Q: The target is a redoxin domain-containing protein from a Myxococcales bacterium: MAGNNRLKVGEQAPDFTAEALDGSKVSLSELSGRPVWLAFFRYAACPLCNFRVHQLLSVWPKSFADRNFVMYGIFQSPARKLEGLVKRHDPPFTIISDPKMDLYGKYRLETSMKGAFGPETRAAMKGAREAGIPLVRPWDGPASRVPADFLIDAHGMIQKAFYGENIAQHIPFEDVSSFLEAQTR

The starting minibinder is: VDPDDDEDEFERDIRRFFENMVRRLEEEIRRAERAGQGREVEIVKRLSEAANFAYLEFLYYRLQ

A model of the two together, with the target as the first chain:
């Protein structure tokens, strides 16, 4: 009998170390006193991922710029691809390349072959095209990768484990805003 | 989310075609996994990925 493998609210976030795109070393356990937003994307060439970054940039000044937290964006693409396709947006998060999918495994990221078929994916592809985000080949990750987001408090505890229901779905920005406000008194 | 007010009949037919294909491929993957047929699983997964990419590319170029 297969059970639900997802991480849950109230669990300690799985620890990791990783090298960020800029060469710096990231260690979740060595972050102290700051809330963390882990955003697991699909891959560097993905128009859905790049549209999500585009949307984040548009809301960042009002919703997130003055808040005390750390955000990581995790991609399974190699660093070279991320330099060319994601970093050019100048995203407000530290980019982590995880081509071996070690972090995807630790956080129980999912795939869905059916996740492409629905109104959210269609709307996101339309949004990507309207934003001028190119369709880039070769594609550097699975079409079936479903994104996820984790909100981790200053003590390393998961306060939100958001697994997308389709390949376009990330945590709503207002859910992140609400989490960050709850972290301040 | 933009509602599907601009999905025309052709686009819907293409979506249904790929959905049905991918559903069938997923059924075969599960069958092959239960049968311990690792090579069959890998072949069918690659086919399903290709089908998904074809649909996503169709969406990107079809939408305005």
């Amino acid at each position: 009998m297969a059970g639900n493998n997802r991480l849950k609210v109230g669990e300690q976030a799985p620890d990791f170390t990783a090298e960020a795109l800029d060469g710096s070393k990231v260690s979740l356990s060595e972050l102290s006193g700051r809330p963390v937003w882990l955003a697991f994307f699909r891959y560097a060439a993905c128009p859905l991922c790049n549209f999500r970054v585009h949307q984040l940039l548009s809301v960042w000044p009002k919703s997130f710029a003055d808040r005390n937290f750390v955000m990581y964006g995790i991609f399974q693409s190699p660093a070279r691809k991320l330099e060319g396709l994601v970093k050019r947006h100048d995203p407000p998060f530290t980019i982590i390349s995880d081509p071996k999918m070690d972090l995807y495994g630790k956080y129980r990221l999912e795939t869905s072959m059916k996740g492409a078929f629905g109104p959210e994916t269609r709307a996101a592809m339309k949004g990507a095209r309207e934003a001028g985000i190119p369709l880039v080949r070769p594609w550097d990750g699975p079409a079936s990768r479903v994104p996820a987001d984790f909100l981790i408090d200053a003590h390393g505890m998961i306060q939100k484990a958001f697994y997308g229901e389709n390949i376009a779905q990330h945590i709503p920005f207002e859910d992140v805003s609400s989490f960050l406000e709850a972290q301040t008194r | 989310v933009d509602p599907d007010d601009d999905e025309d009949e052709f686009e819907r037919d293409i979506r249904r075609f790929f959905e049905n294909m991918v559903r069938r491929l997923e059924e075969e993957i599960r069958r092959a996994e239960r049968a311990g047929q690792g090579r069959e699983v890998e072949i069918v997964k690659r086919l399903s990925e290709a089908a998904n990419f074809a649909y996503l590319e169709f969406l990107y170029y079809r939408l305005q």

Where do they meet?

A: The binder's two helices and N-terminal loop cover a largely hydrophobic patch including target M113, F117, M125, L135 and W139, bordered by basic R122, K126 and R129. Every structure and effect described here is computed, not measured.

Q: Binder F18 rests on target F117, while binder E49 touches M113 and P142 and hydrogen-bonds to A143 and S144. Is F18K+E49F favourable?

A: No, it is predicted to be strongly unfavourable, with no reliable bound arrangement. Putting charge against F117 or replacing hydrogen bonds with bulk could be responsible. The start remains the parent sequence.

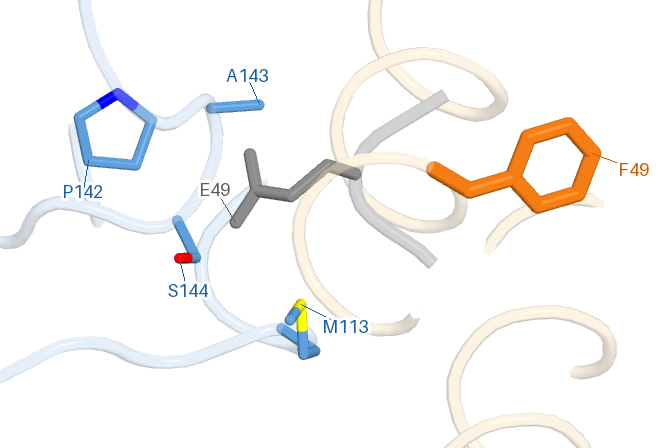
E49F, overlaid on the earlier pose, near target M113 and P142–S144, with the old side chain gray, the new orange and target residues blue. The close-ups each come from a single predicted structure, whose polar contacts are dashed; the discussion ignores those that don't recur across predictions.

Q: Binder N52 hydrogen-bonds to the target's M113 backbone and touches A143; binder F53 meets W139, P142 and A143. Is N52L+F53N worth synthesizing?

A: Likely yes: predicted binding improves, and this becomes the parent sequence. L52 nestles among target M113, A116, F117, A143 and S144, while N53 keeps only W139. Leucine plausibly suits that mostly nonpolar hollow, though the substitutions share the credit.

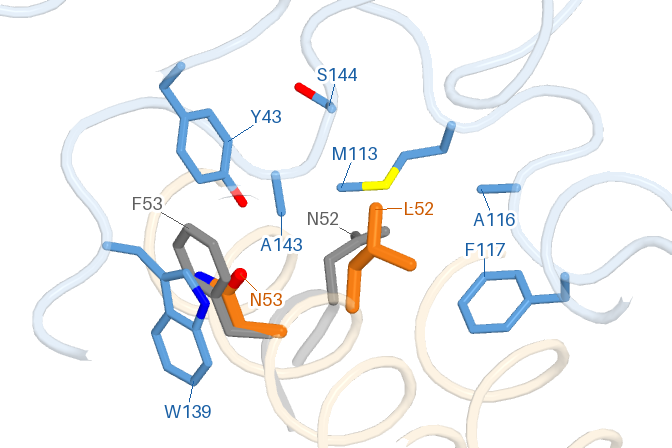
N52L+F53N beside target M113, F117, W139 and A143.

Q: Binder P3's backbone hydrogen-bonds to target R122, and E49 to A143 and S144. How would P3F+E49L compare?

A: Predicted affinity is comparable, so the parent sequence stays. F3 lies against target G118, P119 and R122, and L49 against M113, A143 and S144. Added packing may offset the lost hydrogen bonds.

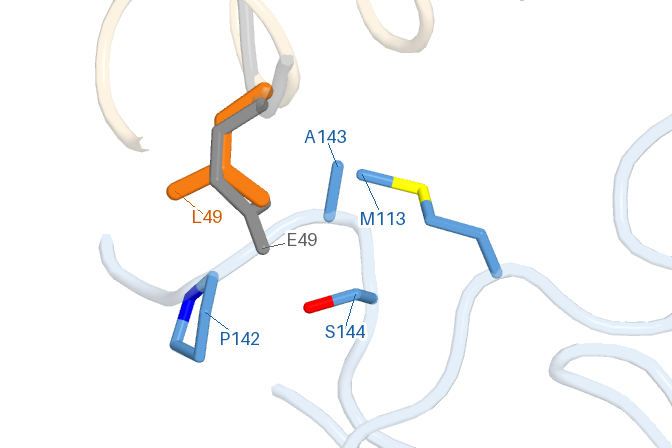
E49L beside target M113 and P142–S144.

Q: Binder Y60 contacts target M125, R129 and I133–L135, partly through hydrogen bonds; binder L63 touches R122 and K126. How does Y60G+L63M bind?

A: About like the parent sequence, by prediction, and it is not kept. G60 only grazes target M125 and L135; M63 touches R122 and makes a backbone hydrogen bond to R129. Binder D5 and E7 replace D6 and E11 in pairing with R122. The contacts don't explain why losing the ring costs so little.

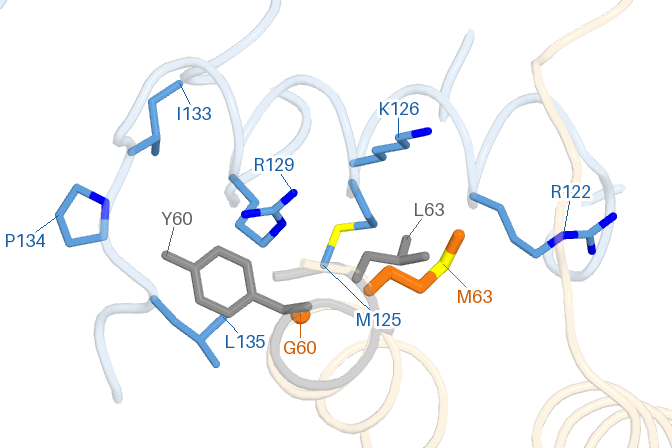
Y60G+L63M beside target R122, M125, R129 and L135.

Q: Binder P3 has its backbone bond to target R122, and binder Y61 leans on L135. Does P3R+Y61L lose affinity?

A: No, predicted affinity holds, and the parent sequence stands. R3 touches target P119, and L61 still meets L135, a contact that apparently needs no aromatic ring.

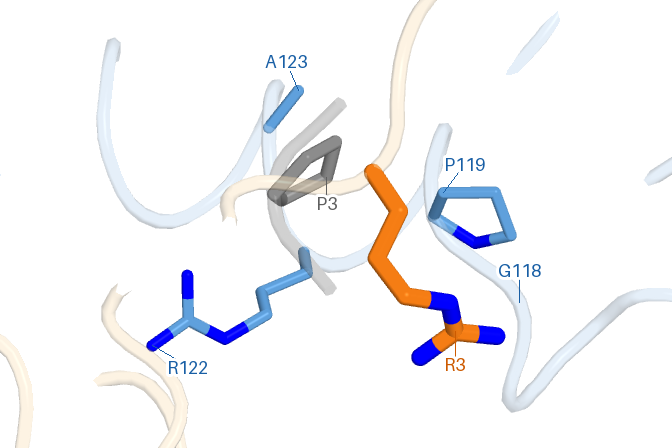
P3R beside target P119 and R122.

Q: Binder V1 has no lasting contact, while E49 bonds to target A143 and S144. Is V1W+E49M favourable?

A: It is predicted to be neutral and is not kept. W1 reaches target P119, and M49 sits against P142 and A143. The glutamate's hydrogen bonds again look replaceable.

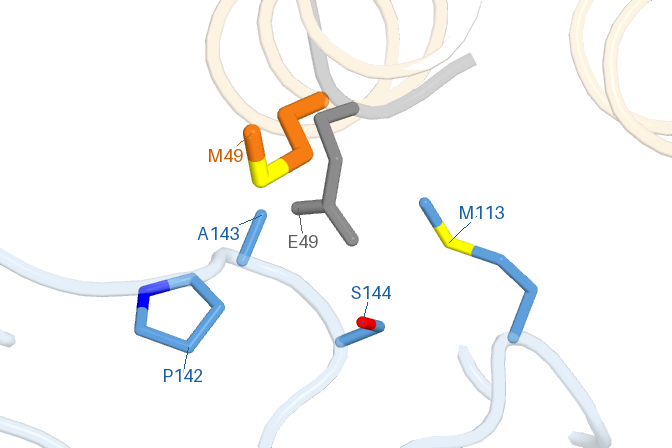
E49M beside target M113 and P142–S144.

Q: Binder V22 sits against target M113 and F117, and P3 bonds to R122. Is P3M+V22K worth making?

A: No, it is predicted to bind worse and is dropped. M3 touches target G118 and P119. K22 retains valine's partners, but binder E26 loses M113. Since position 3 tolerates other substitutions, charge against those hydrophobic residues is the likelier problem.

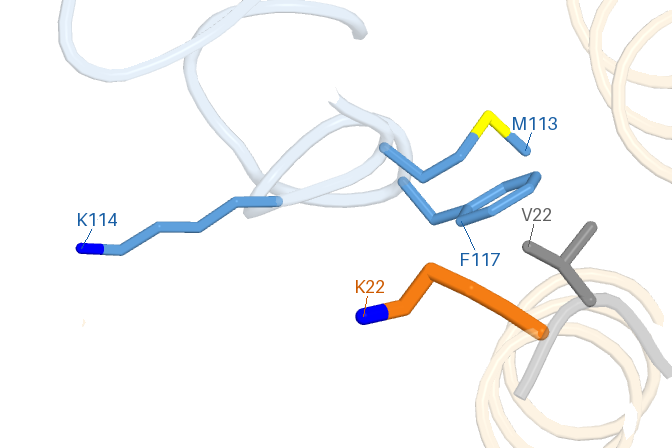
V22K beside target M113, K114 and F117.

Q: Binder Y55 touches target F117, and E49 holds P142–S144. How would E49D+Y55F compare?

A: Expected affinity is roughly unchanged, so the parent sequence stays. The shorter D49 touches only target A143, while F55 keeps F117, suggesting the tyrosine hydroxyl adds little.

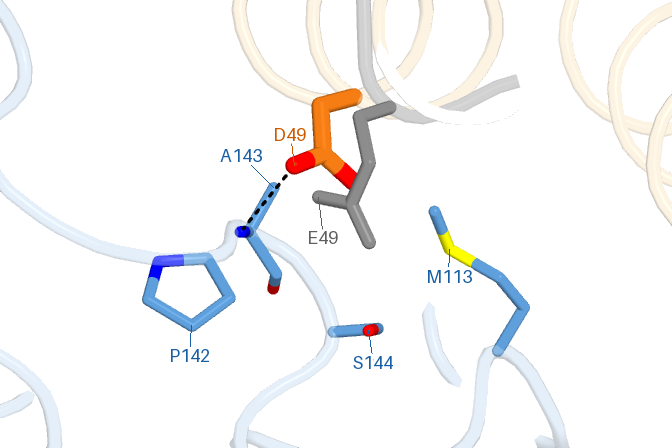
E49D beside target M113 and P142–S144.

Q: Binder D4 has no persistent partner, and Y60 hydrogen-bonds to target R129, I133 and L135. How does D4F+Y60F bind?

A: More tightly, by prediction, and it becomes the parent sequence. F4 covers target G118, P119 and R122. F60 gives up the hydrogen bonds but adds P47 and A128 to its packing partners, and binder D5 gains a salt bridge with K126. Either ring could help by burying nonpolar surface.

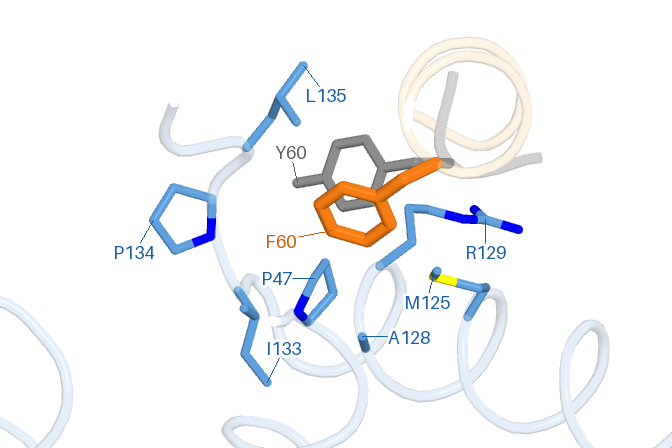
Y60F beside target P47, M125, A128, R129 and L135.

Q: Binder F4 covers target G118, P119 and R122, and binder E11 forms a salt bridge with R122. Does F4Y+E11F lose affinity?

A: Yes, predicted affinity falls, so it is dropped. Y4 adds a hydrogen bond to the target's F117 backbone, but F11 finds no stable partner. Binder E7 picks up R122, while P3 and D5 lose contacts, so a disturbed loop may matter more than the missing charge.

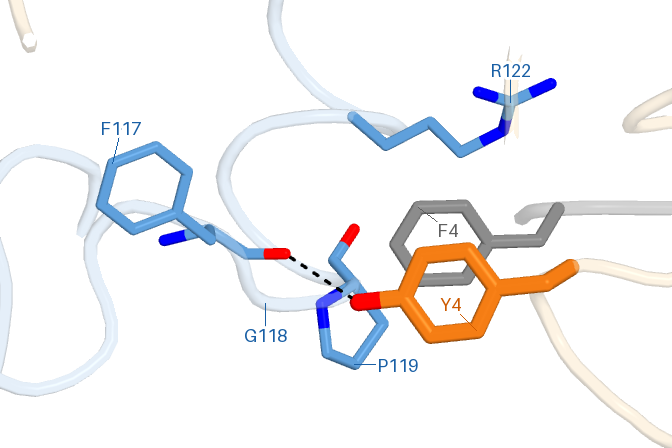
F4Y beside target F117–P119 and R122.

Q: Binder D6 pairs with target R122 and K126, and binder R15 lies against F117. Is D6E+R15I favourable?

A: No, predicted binding is much weaker, and it is dropped. E6 keeps its charge but holds neither salt bridge, I15 only brushes target F117 and R122, and binder P3 loses its hold. The loop may need aspartate's geometry, arginine's reach, or both.

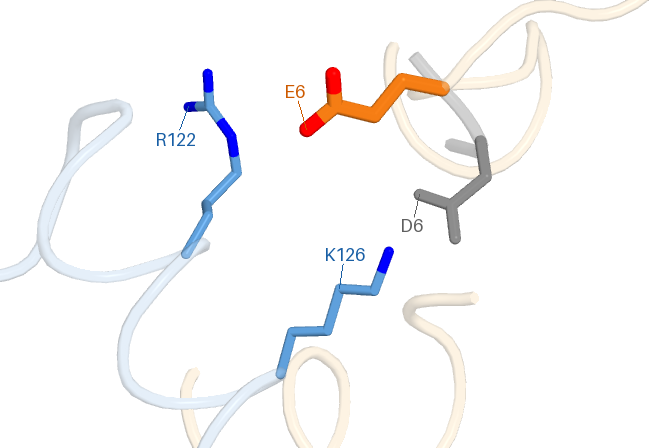
D6E beside target R122 and K126.

Q: Binder E19 touches target F117, and F60 fills the pocket around P47, M125 and L135. Is E19Q+F60V worth synthesizing?

A: Probably not; predicted binding is unchanged, and the parent sequence stays. Q19 keeps target F117, and V60 touches M125, L135 and W139. As with glycine, shrinking position 60 costs little, hinting that F4 matters more to the earlier gain.

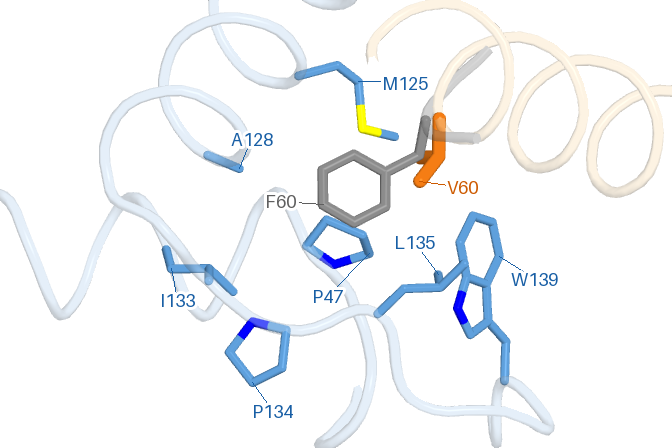
F60V beside target P47, M125, L135 and W139.

Q: Binder Y55 meets target F117, and binder L56 touches M125, W139 and I167. How would Y55H+L56V compare?

A: Predicted affinity is lower, so it is dropped. H55 keeps target F117, but V56 falls short of I167, and binder L52, L59 and F60 shed contacts. A smaller, more polar pair probably fills this hydrophobic centre less well.

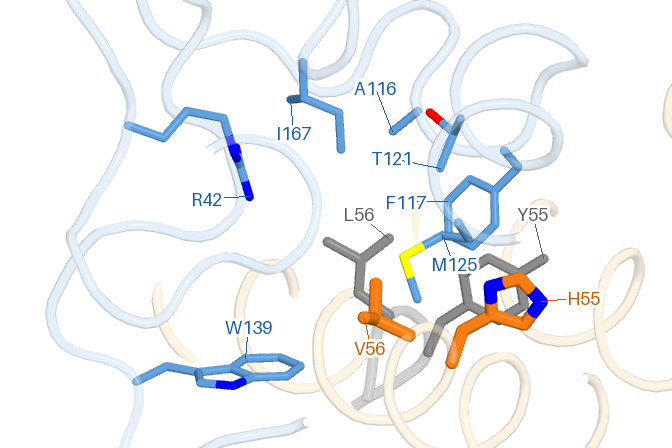
Y55H+L56V beside target F117, M125, W139 and I167.

Q: Binder E49 bonds to target A143 and S144, while binder N53 just skims Y43, W139 and A143. How does E49W+N53L bind?

A: More weakly, by prediction, and it is dropped. W49 touches target P142 and A143 and still bonds to S144; L53 settles against Y43, W139 and A143. However, binder L52 loses A116 and the loop loses contacts, so the added bulk may shift the binder.

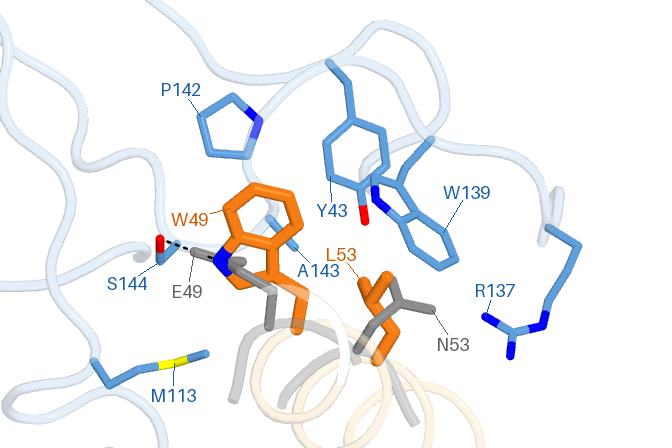
E49W+N53L beside target Y43, W139 and P142–S144.

Q: Binder E26 touches target M113, and E49 holds P142–S144. Does E26Y+E49Y lose affinity?

A: Yes, predicted affinity drops, and the parent sequence stands. Y26 keeps target M113, Y49 touches P142 and A143 without hydrogen bonds, and binder L52 loses S144. Every variant with a ring at 49 fares worse, suggesting crowding, although each carries a second substitution.

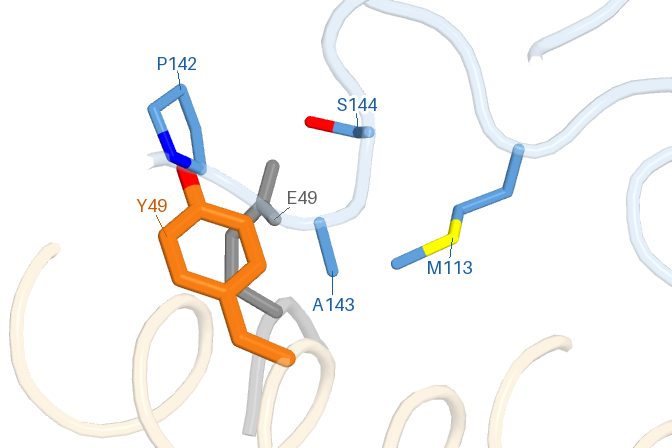
E49Y beside target M113 and P142–S144.

Q: Binder F4 rests on target G118, P119 and R122, and E49 bonds to A143 and S144. Is F4W+E49L favourable?

A: No, it is predicted to be unfavourable and is dropped. W4 keeps the same partners and L49 touches target M113 and S144, but binder P3 loses A123 and D5 loses K126. E49L appears in an earlier neutral variant, so the larger ring at 4 is the likelier cause.

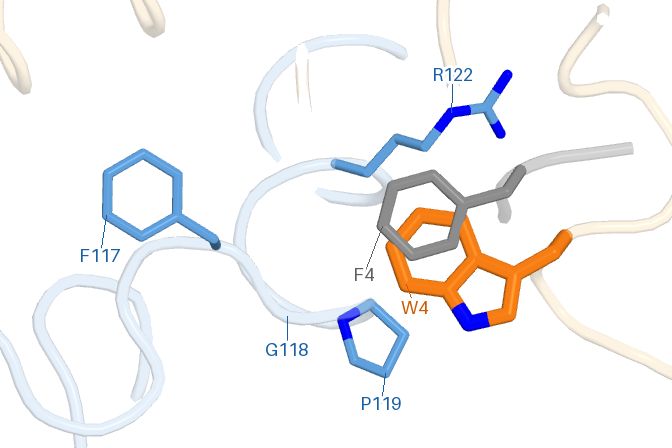
F4W beside target F117–P119 and R122.

Q: Which design is best overall?

A: The one carrying D4F+N52L+F53N+Y60F, with a confidently modelled interface and far better predicted binding than the start: VDPFDDEDEFERDIRRFFENMVRRLEEEIRRAERAGQGREVEIVKRLSEAALNAYLEFLFYRLQ

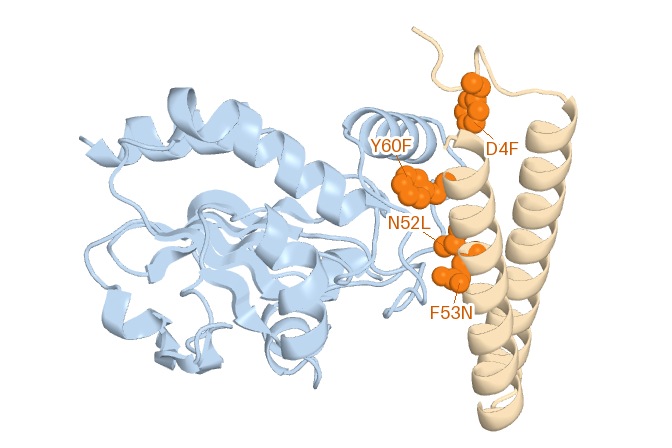
The final complex, target pale blue and binder pale orange, with side chains that differ from the start as orange spheres.

Q: What does this target want from a binder?

A: The predictions favour a hydrophobic centre: binder F18 and V22 on target F117, L52 between M113 and A143, an aromatic residue such as tyrosine or phenylalanine at 55, and L56 reaching I167. In the loop, they favour F4 over target P119, with acidic D5 and D6 facing the basic R122 and K126 edge, supported by binder E11 and R15.

Binder positions 3, 19, 60 and 61 look permissive, and 49 accepts several non-aromatic residues. Because substitutions come in pairs, the cautions are inferences: avoid lysine against target F117, rings at binder 49, anything larger than phenylalanine at 4, shrinking 55 and 56 together, and especially F18K+E49F or D6E+R15I.